Substitutions in a nanobody against a helix-turn-helix protein

The target, a helix-turn-helix domain-containing protein from Alphaproteobacteria: MLTPEHIRAARALLGWGQSELAKAADLSVPTIKRVEASQDVIQATYATVIAIQTAFEAAGIQFTNAADGTIGVMLKKG

The starting nanobody, numbered sequentially along its chain: QVQLQESGGGLVQAGGSLRLSCAASGYSISRYALGWYRQAPGKEREFVAAITLLSNTYYADSVKGRFTISRDNAKNTVYLQMNSLKPEDTAVYYCAAFSAARVSLRYWGQGTQVTVSS

Backbone model:
């Protein structure tokens, strides 16, 4: 359930531009720009969304799925 | 070398249930995103479900609410629980693993046949 807001927030926590995310997810920068410009993340293939989320999780990002619908992005620092 | 082996396929009547398993060997699945894809005869392989390193899940619209993906890192296994099966779910189901270190690097199983009779 990744949204453009999640992606922008996660990049900010990591200090990443779109090019750093593209490299980490093995995607093109135009793909990242298109995903972040959409009104929902469904505009991308499942493979693209999973690649982005996997890159963020590997970098220490945790996306929250609170039962009350709260949406959050956290960085686990080592 | 990473090896994935699917099991649990078979013949089932519409409305029935099956649980697919995918056992990994050669490494721990804790460092992989895992998924299920399926391919019906004459059709392209299509996404079914995925589960990320931190257990976030994704489902194709056609299976949402009926299928549940899960992982058991201690058993090195990913599962697909398939409920309320329909004839259109008939396909070969493939397990896939995507490396966290190189997300484009993918490993596939050999597939397991699921046939849903009306």
């Amino acid at each position: 359930m990744l949204t453009p807001e999640h992606i922008r927030a996660a990049r900010a926590l990591l200090g990443w531009g779109q090019s750093e995310l593209a490299k980490a997810a093995d995607l093109s920068v135009p793909t990242i720009k298109r995903v972040e410009a959409s009104q929902d993340v469904i505009q991308a293939t499942y493979a693209t969304v999973i690649a982005i989320q996997t890159a963020f999780e590997a970098a220490g990002i945790q996306f929250t799925n609170a039962a009350d619908g709260t949406i959050g992005v956290m960085l686990k620092k080592g | 070398q990473v090896q994935l082996q699917e099991s649990g396929g078979g013949l089932v009547q519409a409305g029935g249930s099956l649980r697919l398993s995918c056992a990994a060997s050669g490494y721990s699945i804790s460092r992989y995103a895992l998924g299920w894809y399926r391919q019906a005869p004459g059709k392209e392989r299509e996404f079914v479900a995925a589960i990320t390193l931190l257990s976030n899940t994704y489902y194709a619209d056609s299976v949402k609410g009926r299928f549940t993906i899960s992982r058991d890192n201690a058993k090195n296994t990913v599962y697909l629980q398939m409920n309320s099966l329909k004839p259109e779910d008939t396909a070969v189901y493939y397990c896939a693993a995507f490396s966290a270190a190189r997300v484009s690097l993918r490993y596939w199983g050999q597939g397991t046949q699921v046939t849903v009779s009306s």

All structures and outcomes here are computed predictions, not laboratory measurements.

1. How does predicted binding shift with F98L and V103P, both in the binder's CDR3? It shifts upward. L98 packs on target T54, whereas F98 had no steady contact. P103 keeps valine's contact with target A51 and trades T54 for A25. Either substitution could be responsible. This variant becomes the template, the best design so far, on which the next is built and judged.

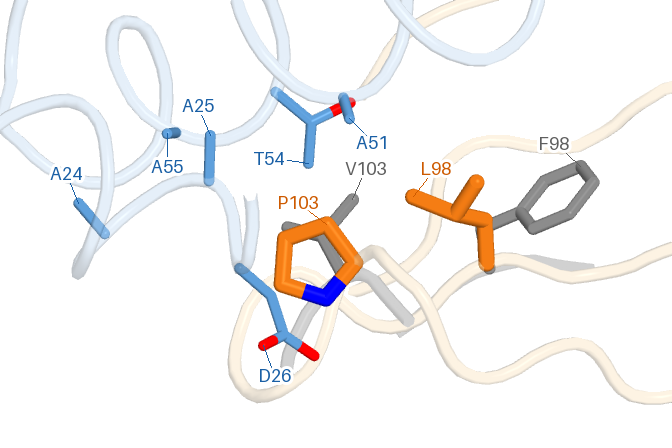
V103P and F98L near target A25, A51 and T54, with old side chains gray, new ones orange and target residues blue. Each close-up shows one of several predicted models, with close polar atoms joined by dashes; a bond that most other predictions lack is treated as absent in the text.

2. Should we expect L54G, in CDR2, to change binding? Yes, for the worse. Glycine keeps the backbone hydrogen bond to target E57 but loses leucine's packing on E57 and Q62, which suggests that the side chain matters too. The template stays.

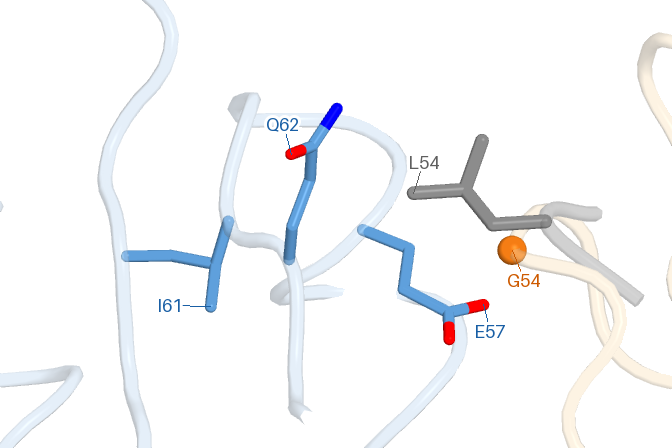
L54G beside target E57, I61 and Q62.

3. With N56G in CDR2 and L98G in CDR3, is predicted binding increased, decreased or unchanged? Greatly decreased, and no reliable complex emerges. In the template, N56 hydrogen-bonds to target E57 and L98 packs on target T54. Glycines remove both side chains and may also loosen the loops. Neither is kept.

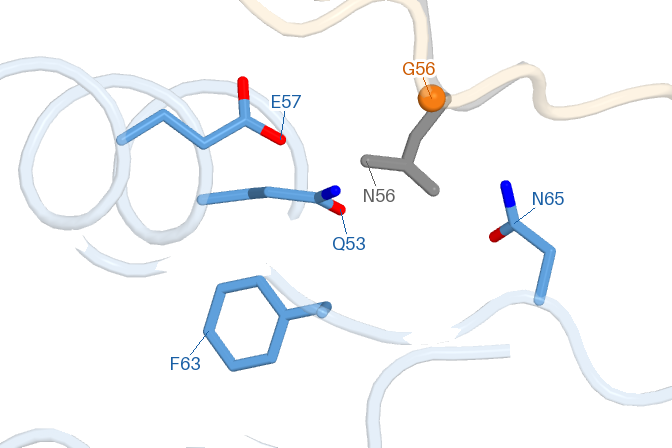
N56G with target Q53, E57, F63 and N65.

4. Say we put T52I and Y59E into CDR2: predicted gain, loss or no real change? A large loss, with no dependable pose. Isoleucine cannot supply T52's side-chain hydrogen bond to target E57. Y59 bonds to target Y46 through its backbone, which glutamate might disturb indirectly. Their separate effects are unknown, and both are dropped.

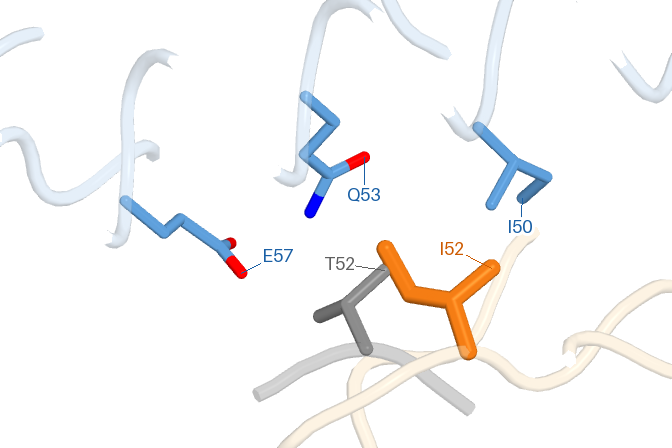
T52I with target I50, Q53 and E57.

5. Which way does N56L move predicted binding? Downward. Leucine reaches target F63 but gives up the hydrogen bond to target E57, and binder Y58 loses packing on target Y46 and Q53. The new hydrophobic contact apparently does not repay those losses, so the template stands.

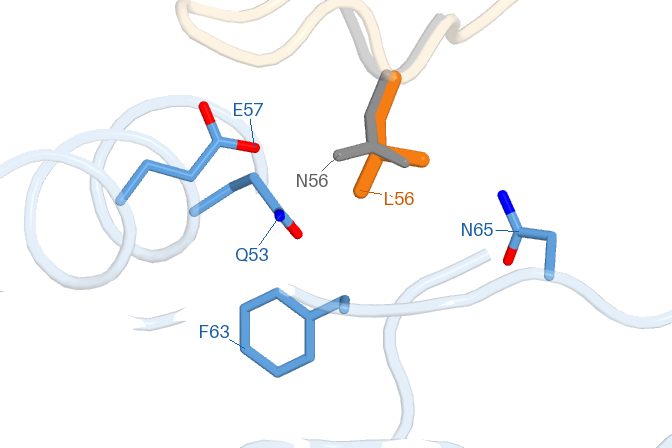
N56L near target Q53, E57 and F63.

6. Should we expect L53F in CDR2, together with L98Y, to leave binding intact? No, it is predicted to weaken. F53 packs on target E57 and A58, but lacks leucine's T54 contact and backbone hydrogen bond to E57. Y98 lies against target A47 and I50 instead of T54, while binder L54 loses target Q62. The larger rings may displace the loops. Neither carries forward.

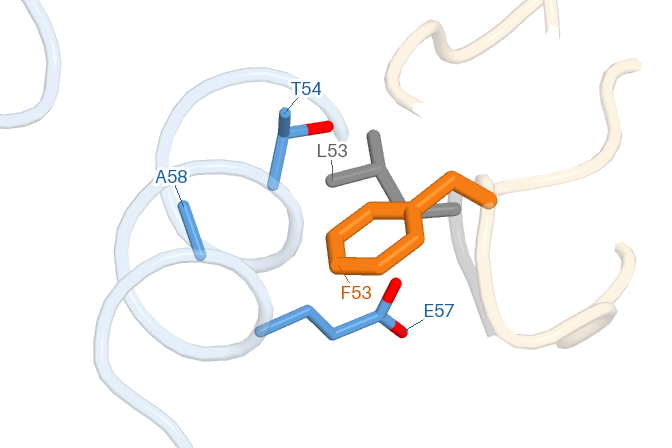
L53F with target T54, E57 and A58.

7. Do N56S and L98A increase or decrease predicted binding? They increase it. S56 hydrogen-bonds to target Q53 in place of E57, and A98 has no steady contact. Elsewhere, binder P103 gains target T54, R102 packs on target D26, and S104 bonds to the D26 backbone. Smaller side chains may let the loops settle closer, though the credit cannot be divided. This becomes the template.

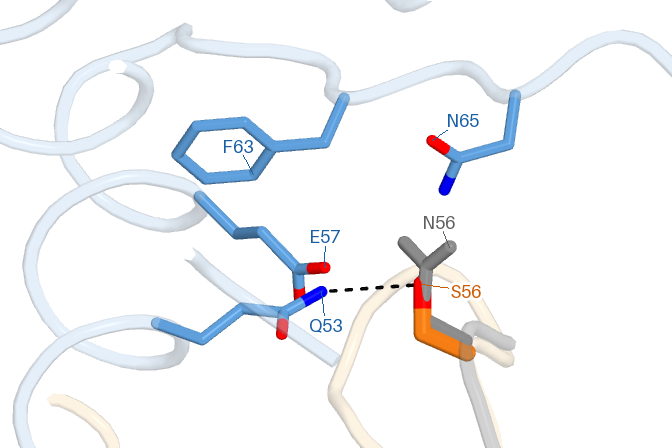
N56S beside target Q53 and E57.

8. Say we introduce L54I and Y58R in CDR2: gain or loss? A large predicted loss, leaving the pose uncertain. In the template, Y58 packs on target M1, Y46, V49, I50 and Q53, and hydrogen-bonds to Q53. Charged arginine probably suits this largely hydrophobic patch poorly, but isoleucine could also upset L54's fit against target E57 and Q62. Both are discarded.

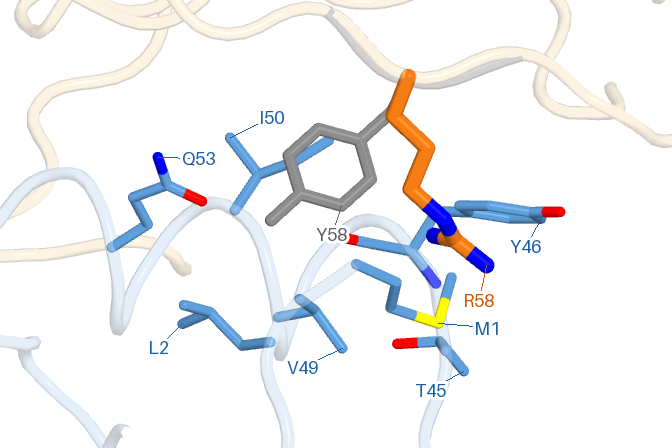
Y58R laid onto the earlier design's pose, near target M1, Y46, V49, I50 and Q53.

9. How does predicted binding shift with R31V in CDR1 and Y58Q? Sharply downward, without a trustworthy pose. R31 only grazes target A58, so losing the broad aromatic surface of binder Y58 is the likelier cause, although it is not isolated. The template is retained.

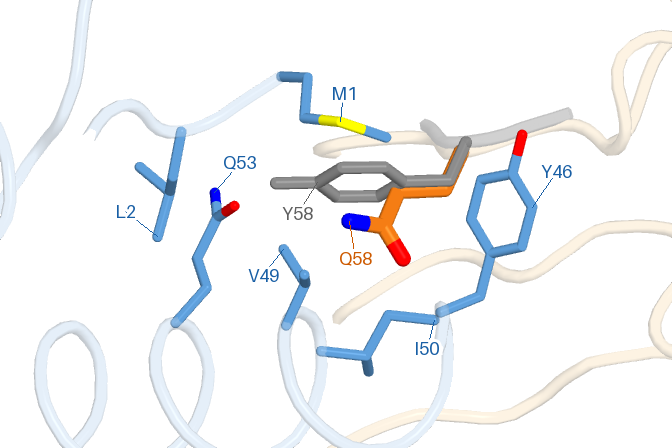
Y58Q laid onto the earlier design's pose, near target Y46, V49, I50 and Q53.

10. Should we expect S56N, with A100L in CDR3, to change binding? Yes, much for the worse, and no convincing complex forms. S56 bonded to target Q53, while A100 lightly brushed target A24, T54 and A58. Earlier templates accommodated N56, so crowding by leucine is a reasonable but unproven explanation. Neither is adopted.

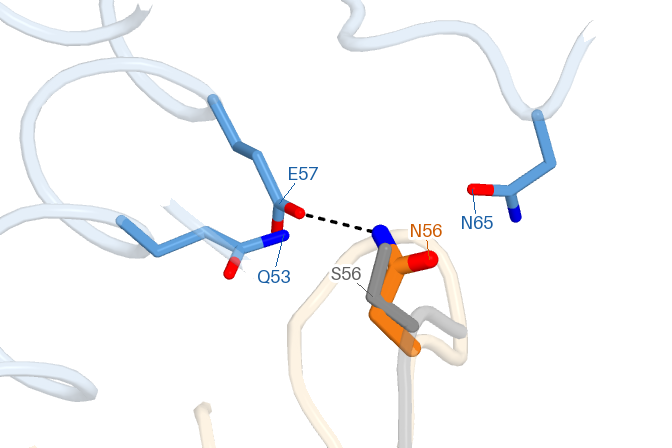
S56N with target Q53, E57 and N65.

11. Is predicted binding increased, decreased or unchanged by P103V? Decreased. Valine touches the same target residues, A25, A51 and T54, but binder Y58 loses target Y46 and S104 loses its bond to the target D26 backbone. Proline's advantage may therefore lie in holding the loop's shape, and it stays.

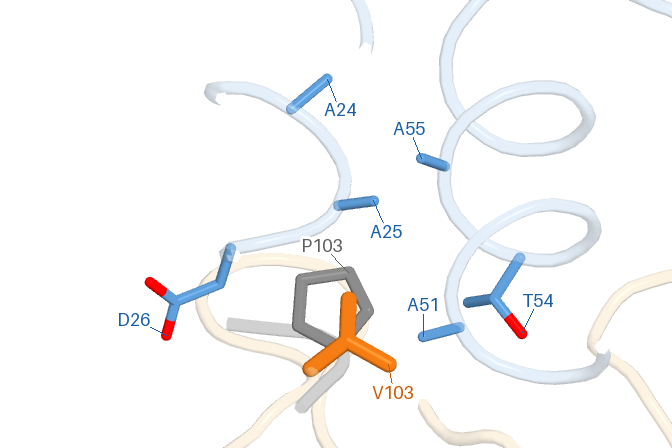
P103V near target A25, A51 and T54.

12. Say we combine S56I and A100D: what is the predicted result? A large loss, with no reliable placement on the target. Isoleucine cannot make serine's hydrogen bond to target Q53, and aspartate puts a charge where alanine skimmed a mostly nonpolar surface. Either could hurt, and both are set aside.

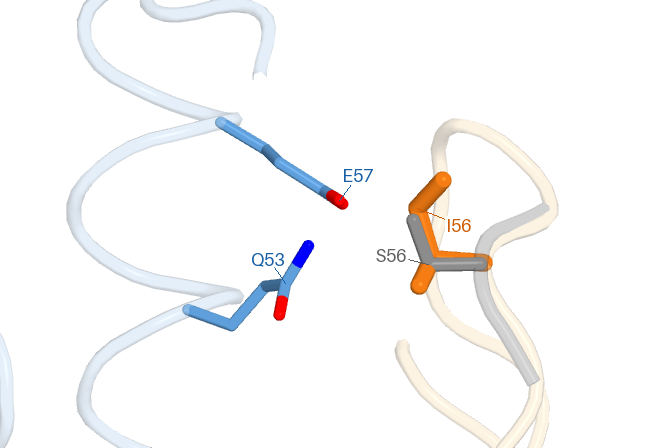
S56I beside target Q53 and E57.

13. Does predicted binding shift with S56G alone? It shifts downward. The hydrogen bond to target Q53 gives way to a faint contact. Smallness alone seems insufficient here, and serine's hydroxyl probably contributes. The template keeps S56.

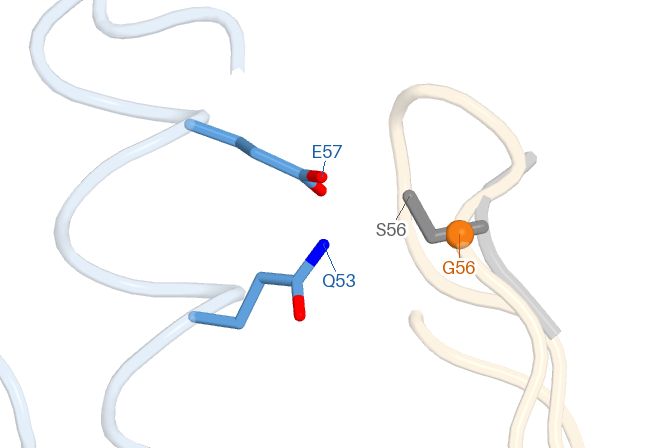
S56G beside target Q53 and E57.

14. Should we expect Y58W, with S104V in CDR3, to leave binding intact? No, it is predicted to become far weaker. W58 keeps the hydrogen bond to target Q53 and much of the hydrophobic packing, gaining target L2 but no longer packing on M1 or Q53. V104 still touches target D26 but loses serine's hydrogen bonds to it, and the D26 salt bridge passes from binder R102 to R106. Either site could explain the drop, and neither substitution is kept.

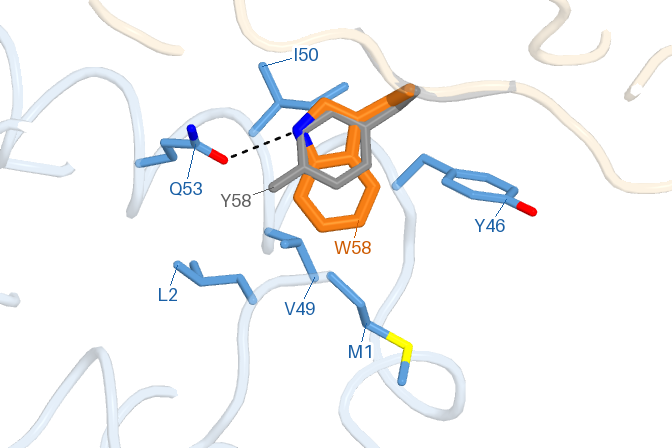
Y58W with target M1, L2, Y46, V49, I50 and Q53.

15. Do L54I and Y58D raise or lower predicted binding? They lower it greatly, and the pose is unresolved. Aspartate is short and charged, an unlikely replacement for a ring covering target Y46, V49 and I50. L54I again accompanies a change at 58, so its own effect remains unknown. The template holds.

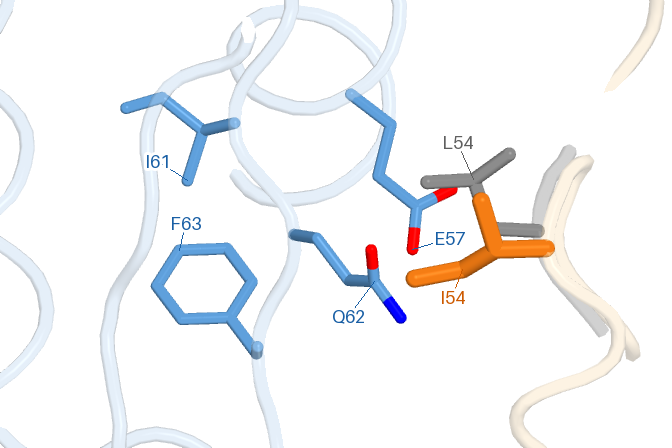
L54I laid onto the earlier design's pose, near target E57, I61, Q62 and F63.

16. Say we engineer S99D into CDR3: gain, loss or no real change? A predicted loss. Serine only just reaches target T54, and aspartate has no steady contact. So small a difference in contacts does not explain the result. S99 stays.

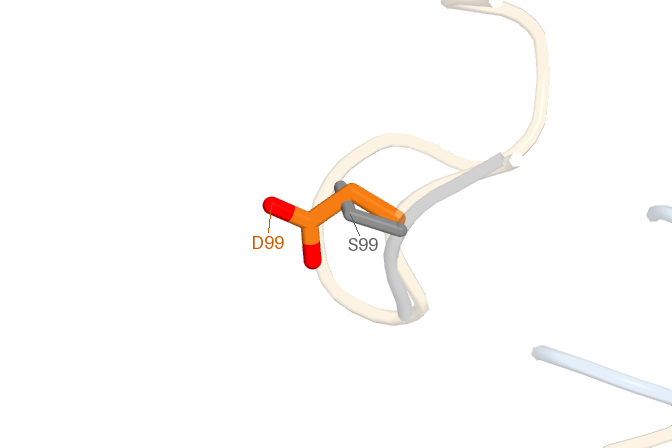
S99D, with no target residue close enough to be drawn.

17. How does predicted binding shift with L105F, in CDR3? It shifts upward. Leucine merely grazed target D26, whereas phenylalanine packs on target I50, plausibly extending the hydrophobic interface. Around target D26, binder R106 gains a salt bridge, while R102 and S104 lose packing and S104 loses its bond to the target backbone. This variant becomes the template.

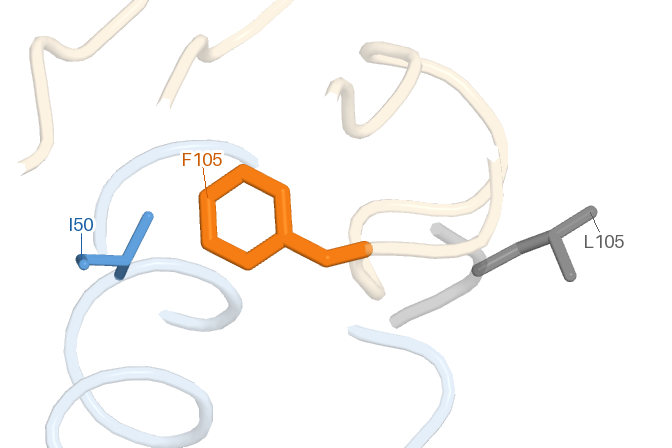
L105F beside target I50, with the old binder laid onto the new pose.

The best design overall is variant 17, carrying N56S, F98A, V103P and L105F. It has a confidently modelled interface and is predicted to bind far better than the starting nanobody.

Its sequence: QVQLQESGGGLVQAGGSLRLSCAASGYSISRYALGWYRQAPGKEREFVAAITLLSSTYYADSVKGRFTISRDNAKNTVYLQMNSLKPEDTAVYYCAAASAARPSFRYWGQGTQVTVSS

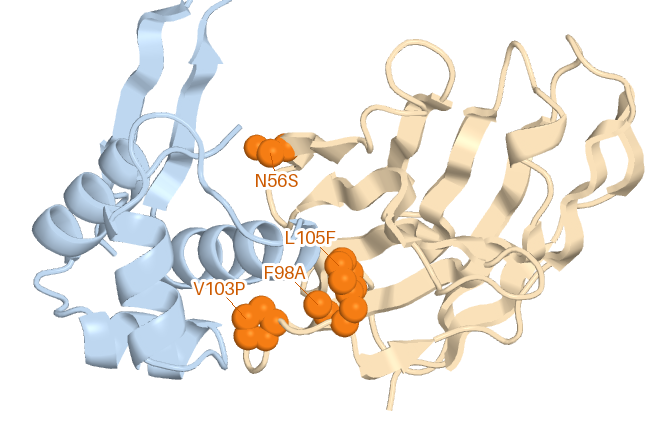
The whole final complex, with the target pale blue, the binder pale orange and side chains that differ from the start as orange spheres.

What does this target want from a binder? The predictions favor hydrophobic cover for the helix face around target Y46, V49 and I50, supplied by binder F47, A50, Y58 and F105. Tyrosine at 58 also hydrogen-bonds to target Q53. Every variant replacing it fares far worse, though each carries a second substitution.

Along the same helix, the predictions favor a CDR2 that hydrogen-bonds to target E57 through T52 and the backbones of L53 and L54, with leucine at 54 also packing on target Q62. Position 56 suits a small polar side chain, with serine preferred to glycine and asparagine to leucine. In CDR3, proline at 103 fits against target A24, A25, A51 and T54, while R102 and R106 form salt bridges with target D26.

The predictions argue against glycine at binder positions 54 and 56, valine at 103 and aspartate at 99. Less certainly, because the evidence comes from paired substitutions, they favor keeping alanine at 98 and 100 and avoiding added bulk at 53.